The target, a lipoprotein from Pseudomonadota: MTLDYLDFDYSEDADGTGTFDAMASVQPAQLVHLQAEVARVLAWAHAGFPGECQPLEDGGTWHYDLRGSQETSAPLALEFDAETSRLSATPGFAGAPRTTVCLTLSGSADFCAGFREAFGLD

The starting antibody Fv: VH: QVQLQQWGAGLLKPSETLSLTCAVYGGSISIRFLSWIRQPPGKGLEWIGEINLSGSTNYNPSLKSRVTMSVDTSKNQFSLKVSSVTAADTAVYFCARSDVKSPGMDVWGKGTTVTVSS VL: QSVLTQPPSASGTPGQRVSISCSGSSSNIGSTHVWWYQQLPGTAPKLLIFFNDNRPSGVPDRFSGSKSGTSASLAISGLRSEDEADYYCAARDNSTYGWVFGTGTKVTVL

A model of the two together, with the target as the first chain:
């Protein structure tokens, strides 16, 4: 399975327990595709490791954190009036919102090896 | 290509134990689960259970009391036993593997016909 | 015993579109994902669709899957005589973590 939006950074400890971190930031036109990609990653984990989604310390094999935010920005038209020595700022219209999704997966050595194989992450 | 070969006794009497073996051959072998599925004549598929390479099992609750699965990881051989068989256990029995890329039963054996006499 | 419900049969002429429904519950399709299997007469099942709508390598794109709520659907567009087979849906059950199969649908090409 290929990932078009999520670019995972991987780190592991000495016993092979590891963490994958990805962030993606998209315009509204791509949001449905990003959501589908996140869903494919989590679907793979749940299907391959059924009933094992808990932190290792609680007897599980893997767990995840999924966060999202939206932001908008608007340009400022800045003008200096030389006669008054004043700067004016006129807000423009806000652009389309940008959505950022952060996905973190952590798991055992077997989980991490499987994740790298399934998504081609070496 | 990954291939599954199955063998075991095909004709049984009531109260005997059904015993089947499935071996995984070929290619780059990746096994997340090995499942057993049966199909009575003219009927649909019934999942019996699955086993992973560490020997952990999950059985269909309706069959759990009579089913035992095991694995020999040195040979990639998986075994199914169903105790106390009756005519209701007459079926074609399949093994199927799942890997980590496509979790699900993606490669199937050709099946073994098991008949329990009346 | 839990099963997923499918119509017992479906038919079409070559070139037509055939759809097969698969009805489950909140504990299976409603909270998990759907696989589809094709079983040609006298053969083992073959994986056709995984994770609701993904095709394995070598499966033609005229096969498509979808899921909504507690139901799923397999569509066969451009129906061909070699598509005459039994079709089964399958899903994990979130209470047992085991697999549940559909009752099966026989597709006939007229």
């Amino acid at each position: 399975m290929t990932l078009d939006y999520l670019d995972f950074d991987y780190s592991e400890d000495a016993d092979g327990t590891g963490t994958f971190d990805a962030m993606a930031s998209v315009q509204p036109a791509q949001l449905v595709h990003l959501q589908a990609e996140v869903a494919r990653v989590l679907a793979w984990a749940h299907a391959g490791f059924p009933g094992e989604c808990q932190p290792l310390e609680d007897g599980g094999t893997w767990h995840y954190d999924l966060r999202g935010s939206q932001e908008t920005s608007a340009p400022l038209a800045l003008e200096f009036d030389a006669e008054t020595s004043r700067l004016s700022a006129t807000p423009g219209f806000a652009g389309a919102p940008r959505t950022t999704v952060c996905l973190t997966l952590s798991g055992s050595a077997d989980f991490c090896a499987g994740f790298r194989e399934a998504f081609g992450l070496d | 290509q990954v291939q599954l070969q199955q063998w075991g006794a095909g004709l049984l009497k009531p109260s005997e134990t059904l015993s089947l073996t499935c071996a995984v051959y070929g290619g780059s072998i990746s096994i997340r689960f090995l499942s057993w599925i049966r199909q009575p004549p003219g009927k649909g598929l019934e999942w019996i259970g699955e086993i992973n390479l560490s020997g952990s099992t999950n059985y269909n609750p309706s069959l759990k009391s009579r089913v035992t699965m095991s694995v020999d990881t040195s040979k990639n051989q998986f075994s199914l036993k169903v105790s106390s068989v009756t005519a209701a256990d007459t079926a074609v029995y399949f093994c199927a593997r799942s890997d980590v890329k496509s979790p699900g039963m993606d490669v199937w054996g050709k099946g073994t016909t098991v008949t329990v006499s009346s | 015993q839990s099963v997923l419900t499918q119509p017992p049969s479906a038919s079409g002429t070559p070139g037509q579109r055939v759809s097969i429904s698969c009805s489950g519950s909140s504990s299976n399709i409603g909270s998990t994902h759907v696989w589809w299997y094709q079983q040609l007469p006298g053969t083992a099942p073959k994986l056709l669709i995984f994770f609701n709508d993904n095709r394995p390598s070598g499966v033609p794109d005229r096969f498509s899957g979808s899921k909504s709520g507690t139901s799923a659907s397999l569509a066969i567009s451009g129906l061909r005589s070699e598509d005459e087979a039994d079709y089964y849906c399958a899903a994990r059950d979130n209470s047992t973590y085991g697999w549940v199969f559909g009752t099966g649908t026989k597709v006939t090409v007229l």

The site comprised two helical stretches of the target, one around W44 and the other around G114, and a loop carrying P50, G51 and E52. In the starting model, the antibody's heavy chain (HC) reached both helices and the loop, while its light chain (LC) lay mainly along the W44 helix and against P50 and G51.

Antibody residues carry an HC or LC prefix and are numbered sequentially along each chain; unprefixed residues are the target's. All structures and binding changes here were computational predictions, with nothing measured at the bench. Each variant was compared with the parent sequence, the best design at that point.

## Variant 1: LC R92G

LC R92G, in CDR-L3, was expected to hurt binding severely. The arginine had only grazed A47 and P50, yet with glycine the antibody could not be placed reliably on the target. Such light contact does not explain so large a loss, though the side chain may have supported the surrounding antibody loops.

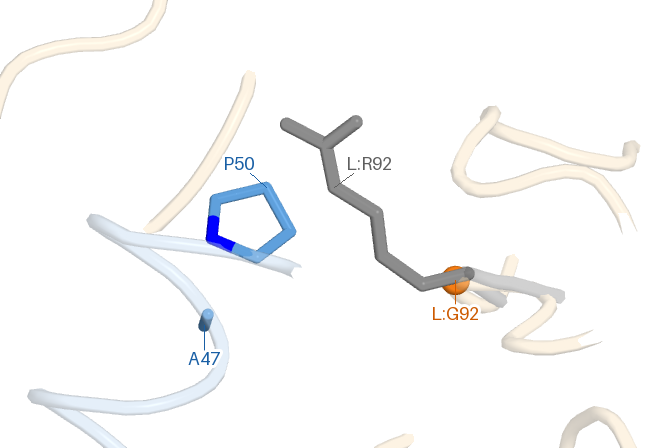
LC R92G laid onto the parent's pose near target A47 and P50, with the old side chain in gray, the new one in orange and target residues in blue. Each close-up shows one of several predicted models, with close polar atoms joined by dashes; the discussion ignores those that don't recur across predictions.

## Variant 2: HC R32Y

Tyrosine in CDR-H1, HC R32Y, was also expected to hurt badly. The arginine had formed a salt bridge with E52, hydrogen-bonded to the G48 backbone and rested against F49. The variant had no trustworthy binding mode, plausibly because a neutral, rigid ring could not replace a flexible, positively charged side chain.

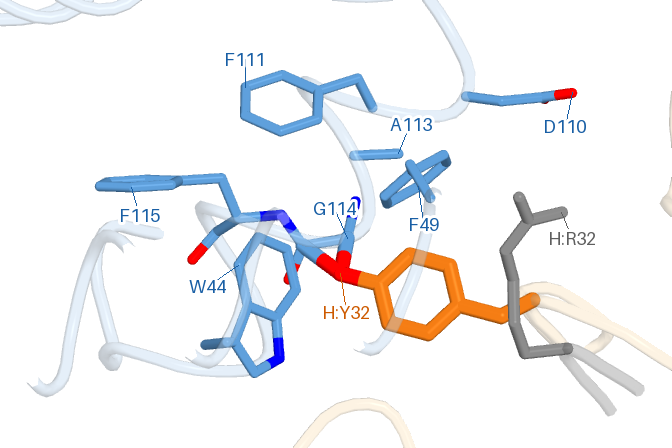
HC R32Y, with target residues including W44, F49, D110 and F115.

## Variant 3: HC I31L and HC L53H

Together, HC I31L in CDR-H1 and HC L53H in CDR-H2 were expected to help. Neither original residue had engaged the target consistently. The new leucine lay against D110 and A113, perhaps because its branching suited the helix surface better, and the histidine brushed D110.

Nearby, HC R32 exchanged its contacts with G48, F49 and E52 for a salt bridge with E117, while HC F33 gained G48 and HC V100 gained A118. The benefit may have come from this broader hold on the G114 helix, but neither mutation could be credited alone. Both entered the parent sequence.

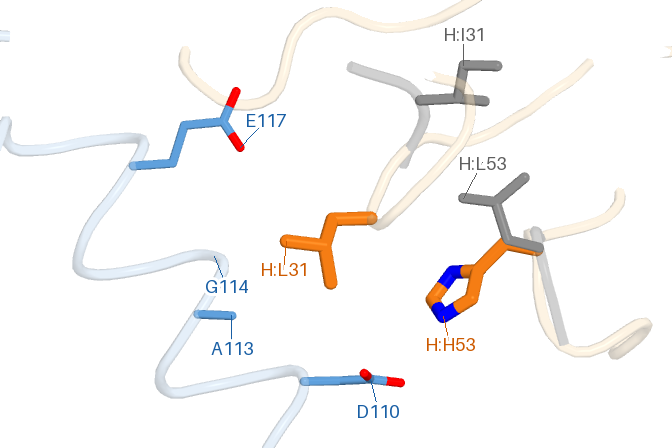
HC I31L and HC L53H, with the old binder laid onto the new pose beside target D110, A113, G114 and E117.

## Variant 4: HC H53F

A further change at the same CDR-H2 position, HC H53F, was expected to hurt. Whereas histidine had sat lightly against D110, phenylalanine settled on G48 and F49. HC N52 gained a hydrogen bond to E52, but HC F33 lost P50. The more hydrophobic ring seemed to find its own packing at a neighbour's expense, and histidine was retained.

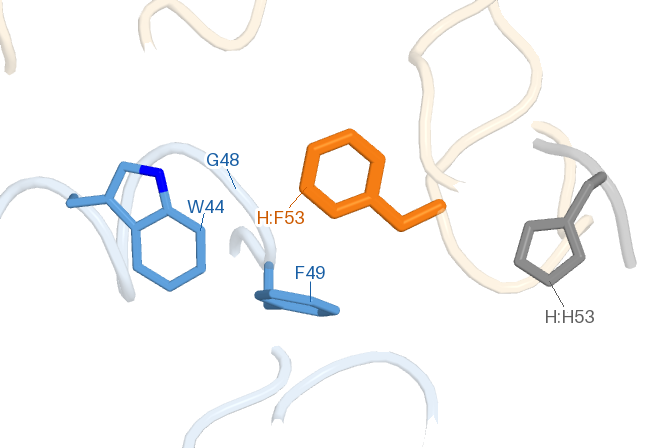
HC H53F, with the old binder laid onto the new pose beside target W44, G48 and F49.

## Variant 5: HC L31R

HC L31R was expected to hurt a great deal. Leucine had fitted against D110 and A113, and with arginine no dependable complex emerged. Although the acidic D110 and E117 might look inviting for a positive charge, this spot apparently preferred a compact nonpolar side chain.

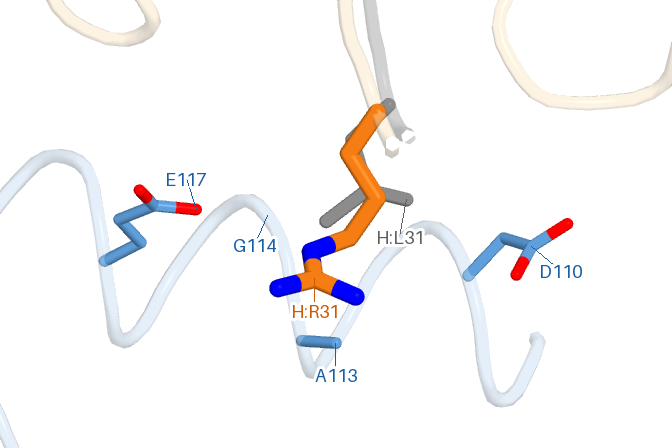
HC L31R beside target D110, A113, G114 and E117.

## Variant 6: HC L31N and HC K101L

Pairing HC L31N with the CDR-H3 mutation HC K101L was expected to hurt substantially. In the parent sequence, HC L31 had covered D110 and A113 while HC K101 leaned on A118; the variant's placement was uncertain. One mutation made a nonpolar contact polar and the other removed a charge near an acidic helix, so either or both could have been responsible.

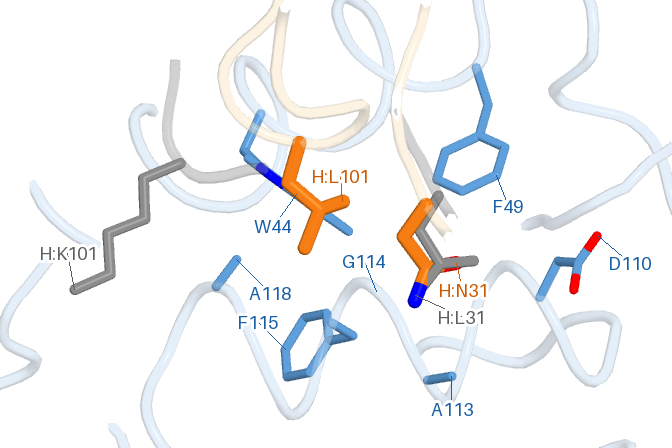
HC L31N and HC K101L laid onto the parent's pose, with target residues including D110, A113 and A118.

## Variant 7: LC N54E

In CDR-L2, LC N54E was expected to help. Asparagine had made no lasting contact, whereas glutamate formed a salt bridge with R40, and LC F51 now met R40 as well. Glutamate's extra length and negative charge probably let it reach the arginine and hold it beside the aromatic ring. The mutation was carried forward.

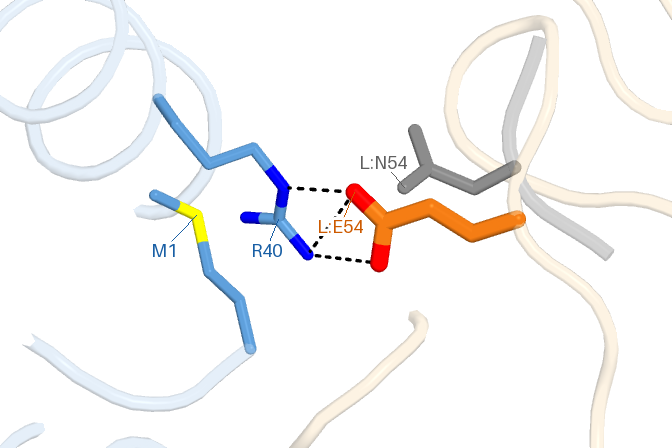
LC N54E with target M1 and R40.

## Variant 8: LC E54Y and LC R92F

The aromatic substitutions LC E54Y and LC R92F were jointly expected to hurt severely. They removed the glutamate that paired with R40 and the arginine that by now rested on P50, leaving no convincing docked arrangement. Tyrosine could not have preserved the salt bridge, but LC position 92 had already proved sensitive, so the blame could not be divided.

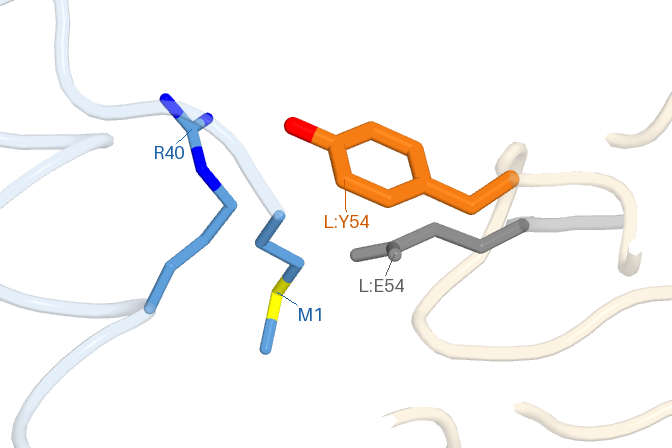
LC E54Y near target M1 and R40.

## Variant 9: LC Y97V

Shrinking a CDR-L3 side chain with LC Y97V was expected to hurt. Tyrosine had spanned P50 and G51, while valine reached only P50. Proline and glycine offer a shallow surface that suits a flat ring, and the short, branched valine probably covered too little of it.

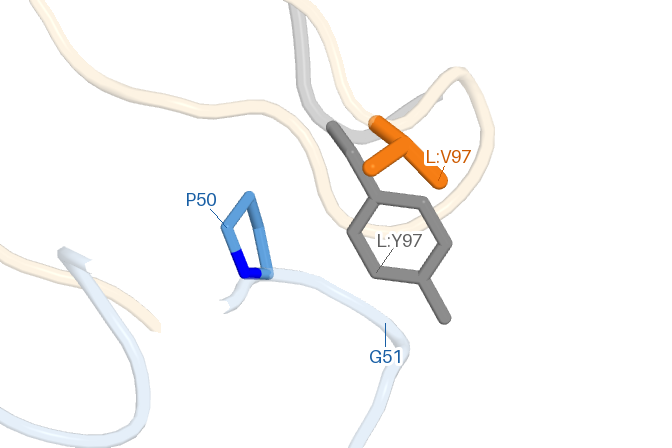
LC Y97V against target P50 and G51.

## Variant 10: LC F51N

LC F51N, in CDR-L2, was expected to hurt greatly. Phenylalanine had lain across R40, A43, W44 and A47, on successive turns of the helix. With asparagine, the antibody's position was no longer well defined. A small polar amide was presumably a poor match for this largely nonpolar face.

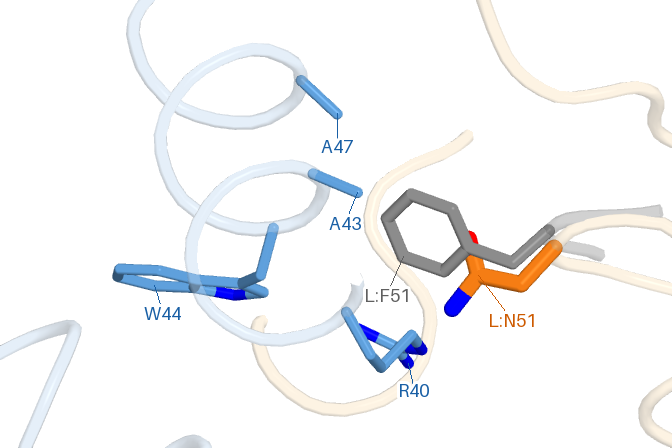
LC F51N laid onto the parent's pose, with target R40, A43, W44 and A47.

## Variant 11: HC V100I

The conservative CDR-H3 mutation HC V100I was expected to make little difference. Isoleucine kept valine's backbone hydrogen bond to W44 and its packing against G114, E117 and A118, although HC P103 lost touch with W44 and G48. The extra carbon found no new partner, and the parent sequence kept valine.

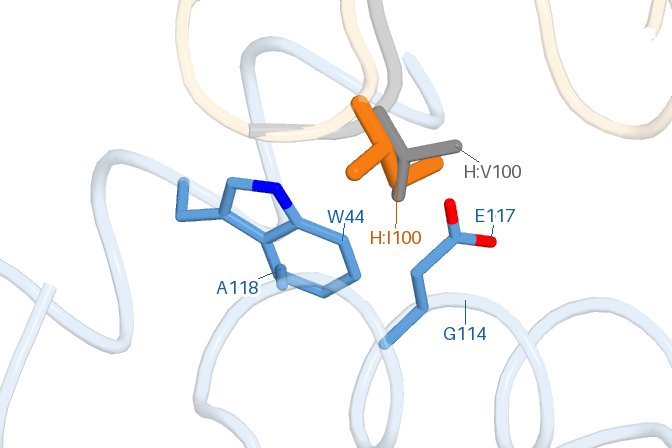
HC V100I among target W44, G114, E117 and A118.

## Variant 12: HC S56K

Introducing lysine into CDR-H2, HC S56K, was expected to help. Serine had had no regular partner on the target, but the longer, positive lysine formed a salt bridge with E52, the carboxylate that HC R32 had left earlier. That pairing apparently outweighed the loss of HC P103's contacts with W44 and G48. The lysine joined the parent sequence.

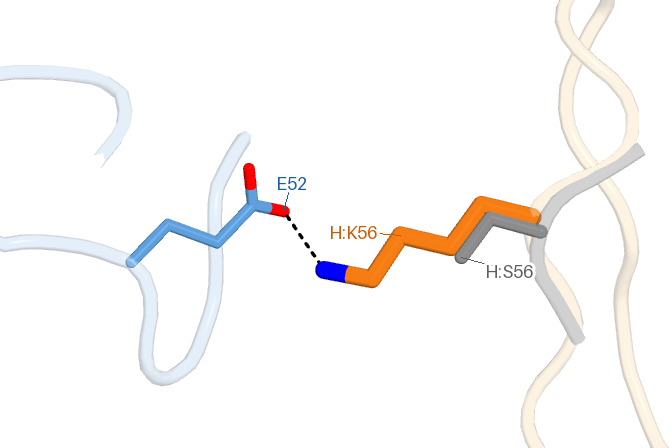
HC S56K with target E52.

## Variant 13: HC F33L

With HC F33L in CDR-H1, binding was expected to stay about the same. Phenylalanine had touched G48 and P50, and leucine kept only G48. Meanwhile, HC K56 added packing against E52 and LC R92 gained a hydrogen bond to the A47 backbone, which may have compensated. The mutation was not carried forward.

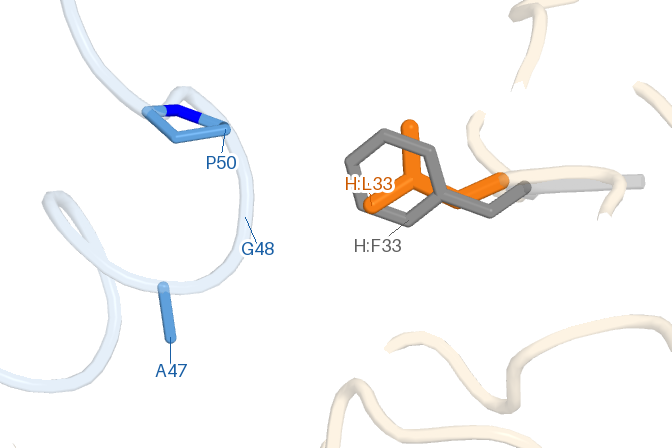
HC F33L beside target A47, G48 and P50.

## Variant 14: LC R92M

LC R92M was expected to hurt badly. Methionine still lay against P50, as arginine had, although HC F33 lost its own contact with that proline. This modest change hardly accounted for the size of the penalty. Taken with the glycine variant, it suggested that arginine's charged, hydrogen-bonding tip helped organize the antibody around P50.

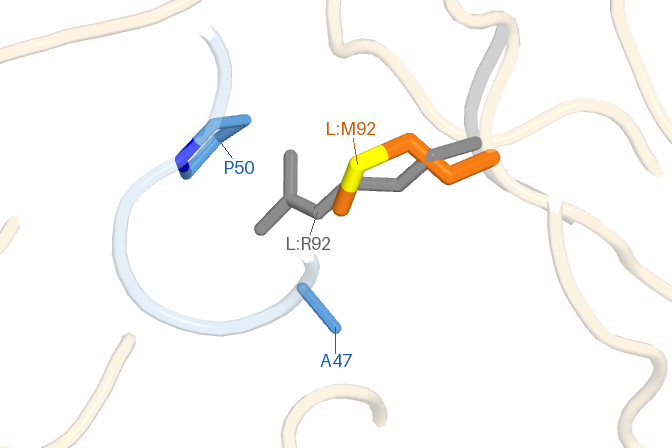
LC R92M near target A47 and P50.

## Variant 15: LC F51V

Valine in CDR-L2, LC F51V, was expected to hurt severely. Of the surface that phenylalanine had covered, R40, A43, W44 and A47, valine merely skimmed A43. LC W35 picked up A47, but HC H53 lost the hydrogen bond it had by then formed with D110. Since asparagine had also fared poorly, the position seemed to need the ring's breadth, with hydrophobicity alone being insufficient.

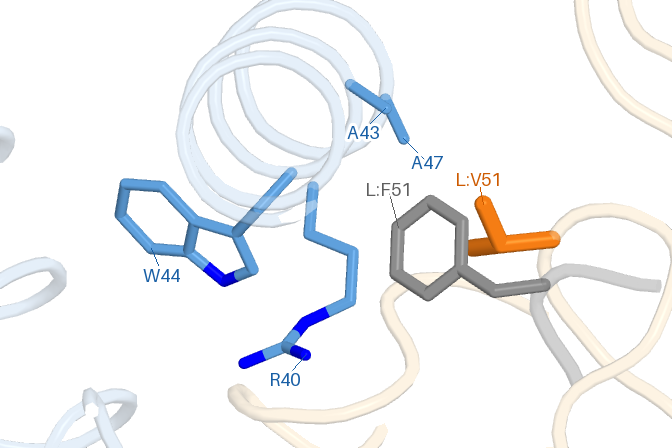
LC F51V with target R40, A43, W44 and A47.

## The resulting design

The best design overall was variant 12: VH: QVQLQQWGAGLLKPSETLSLTCAVYGGSISLRFLSWIRQPPGKGLEWIGEINHSGKTNYNPSLKSRVTMSVDTSKNQFSLKVSSVTAADTAVYFCARSDVKSPGMDVWGKGTTVTVSS VL: QSVLTQPPSASGTPGQRVSISCSGSSSNIGSTHVWWYQQLPGTAPKLLIFFNDERPSGVPDRFSGSKSGTSASLAISGLRSEDEADYYCAARDNSTYGWVFGTGTKVTVL

It carried HC I31L, HC L53H, HC S56K and LC N54E. Its interface was modelled with confidence, and its predicted binding was far better than that of the starting Fv.

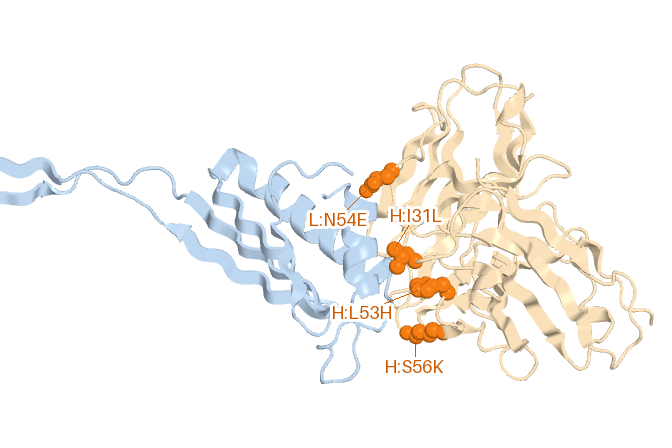
The whole final complex, with the target in pale blue, the antibody in pale orange and side chains that differ from the start as orange spheres.

## What the target wants from a binder

The predictions favored broad aromatic side chains over the target's small residues: LC F51 across A43 and A47 on the W44 helix, and LC Y97 over P50 and G51. Along the G114 helix they favored aliphatic packing from HC L31 and HC V100, the latter also hydrogen-bonding through its backbone to W44. Isoleucine was tolerated at HC position 100, as was leucine at HC position 33.

Around that packing, the models preferred complementary charges, with LC E54 facing R40, HC K56 facing E52 and HC R32 facing E117. Histidine at HC position 53, within hydrogen-bonding reach of D110, did better than phenylalanine.

The changes to avoid were smaller side chains at LC positions 51 and 97, arginine at HC position 31 and tyrosine at HC position 32. The predictions also argued for keeping LC R92: despite its modest contact with the target, every variant that replaced it was expected to bind far worse.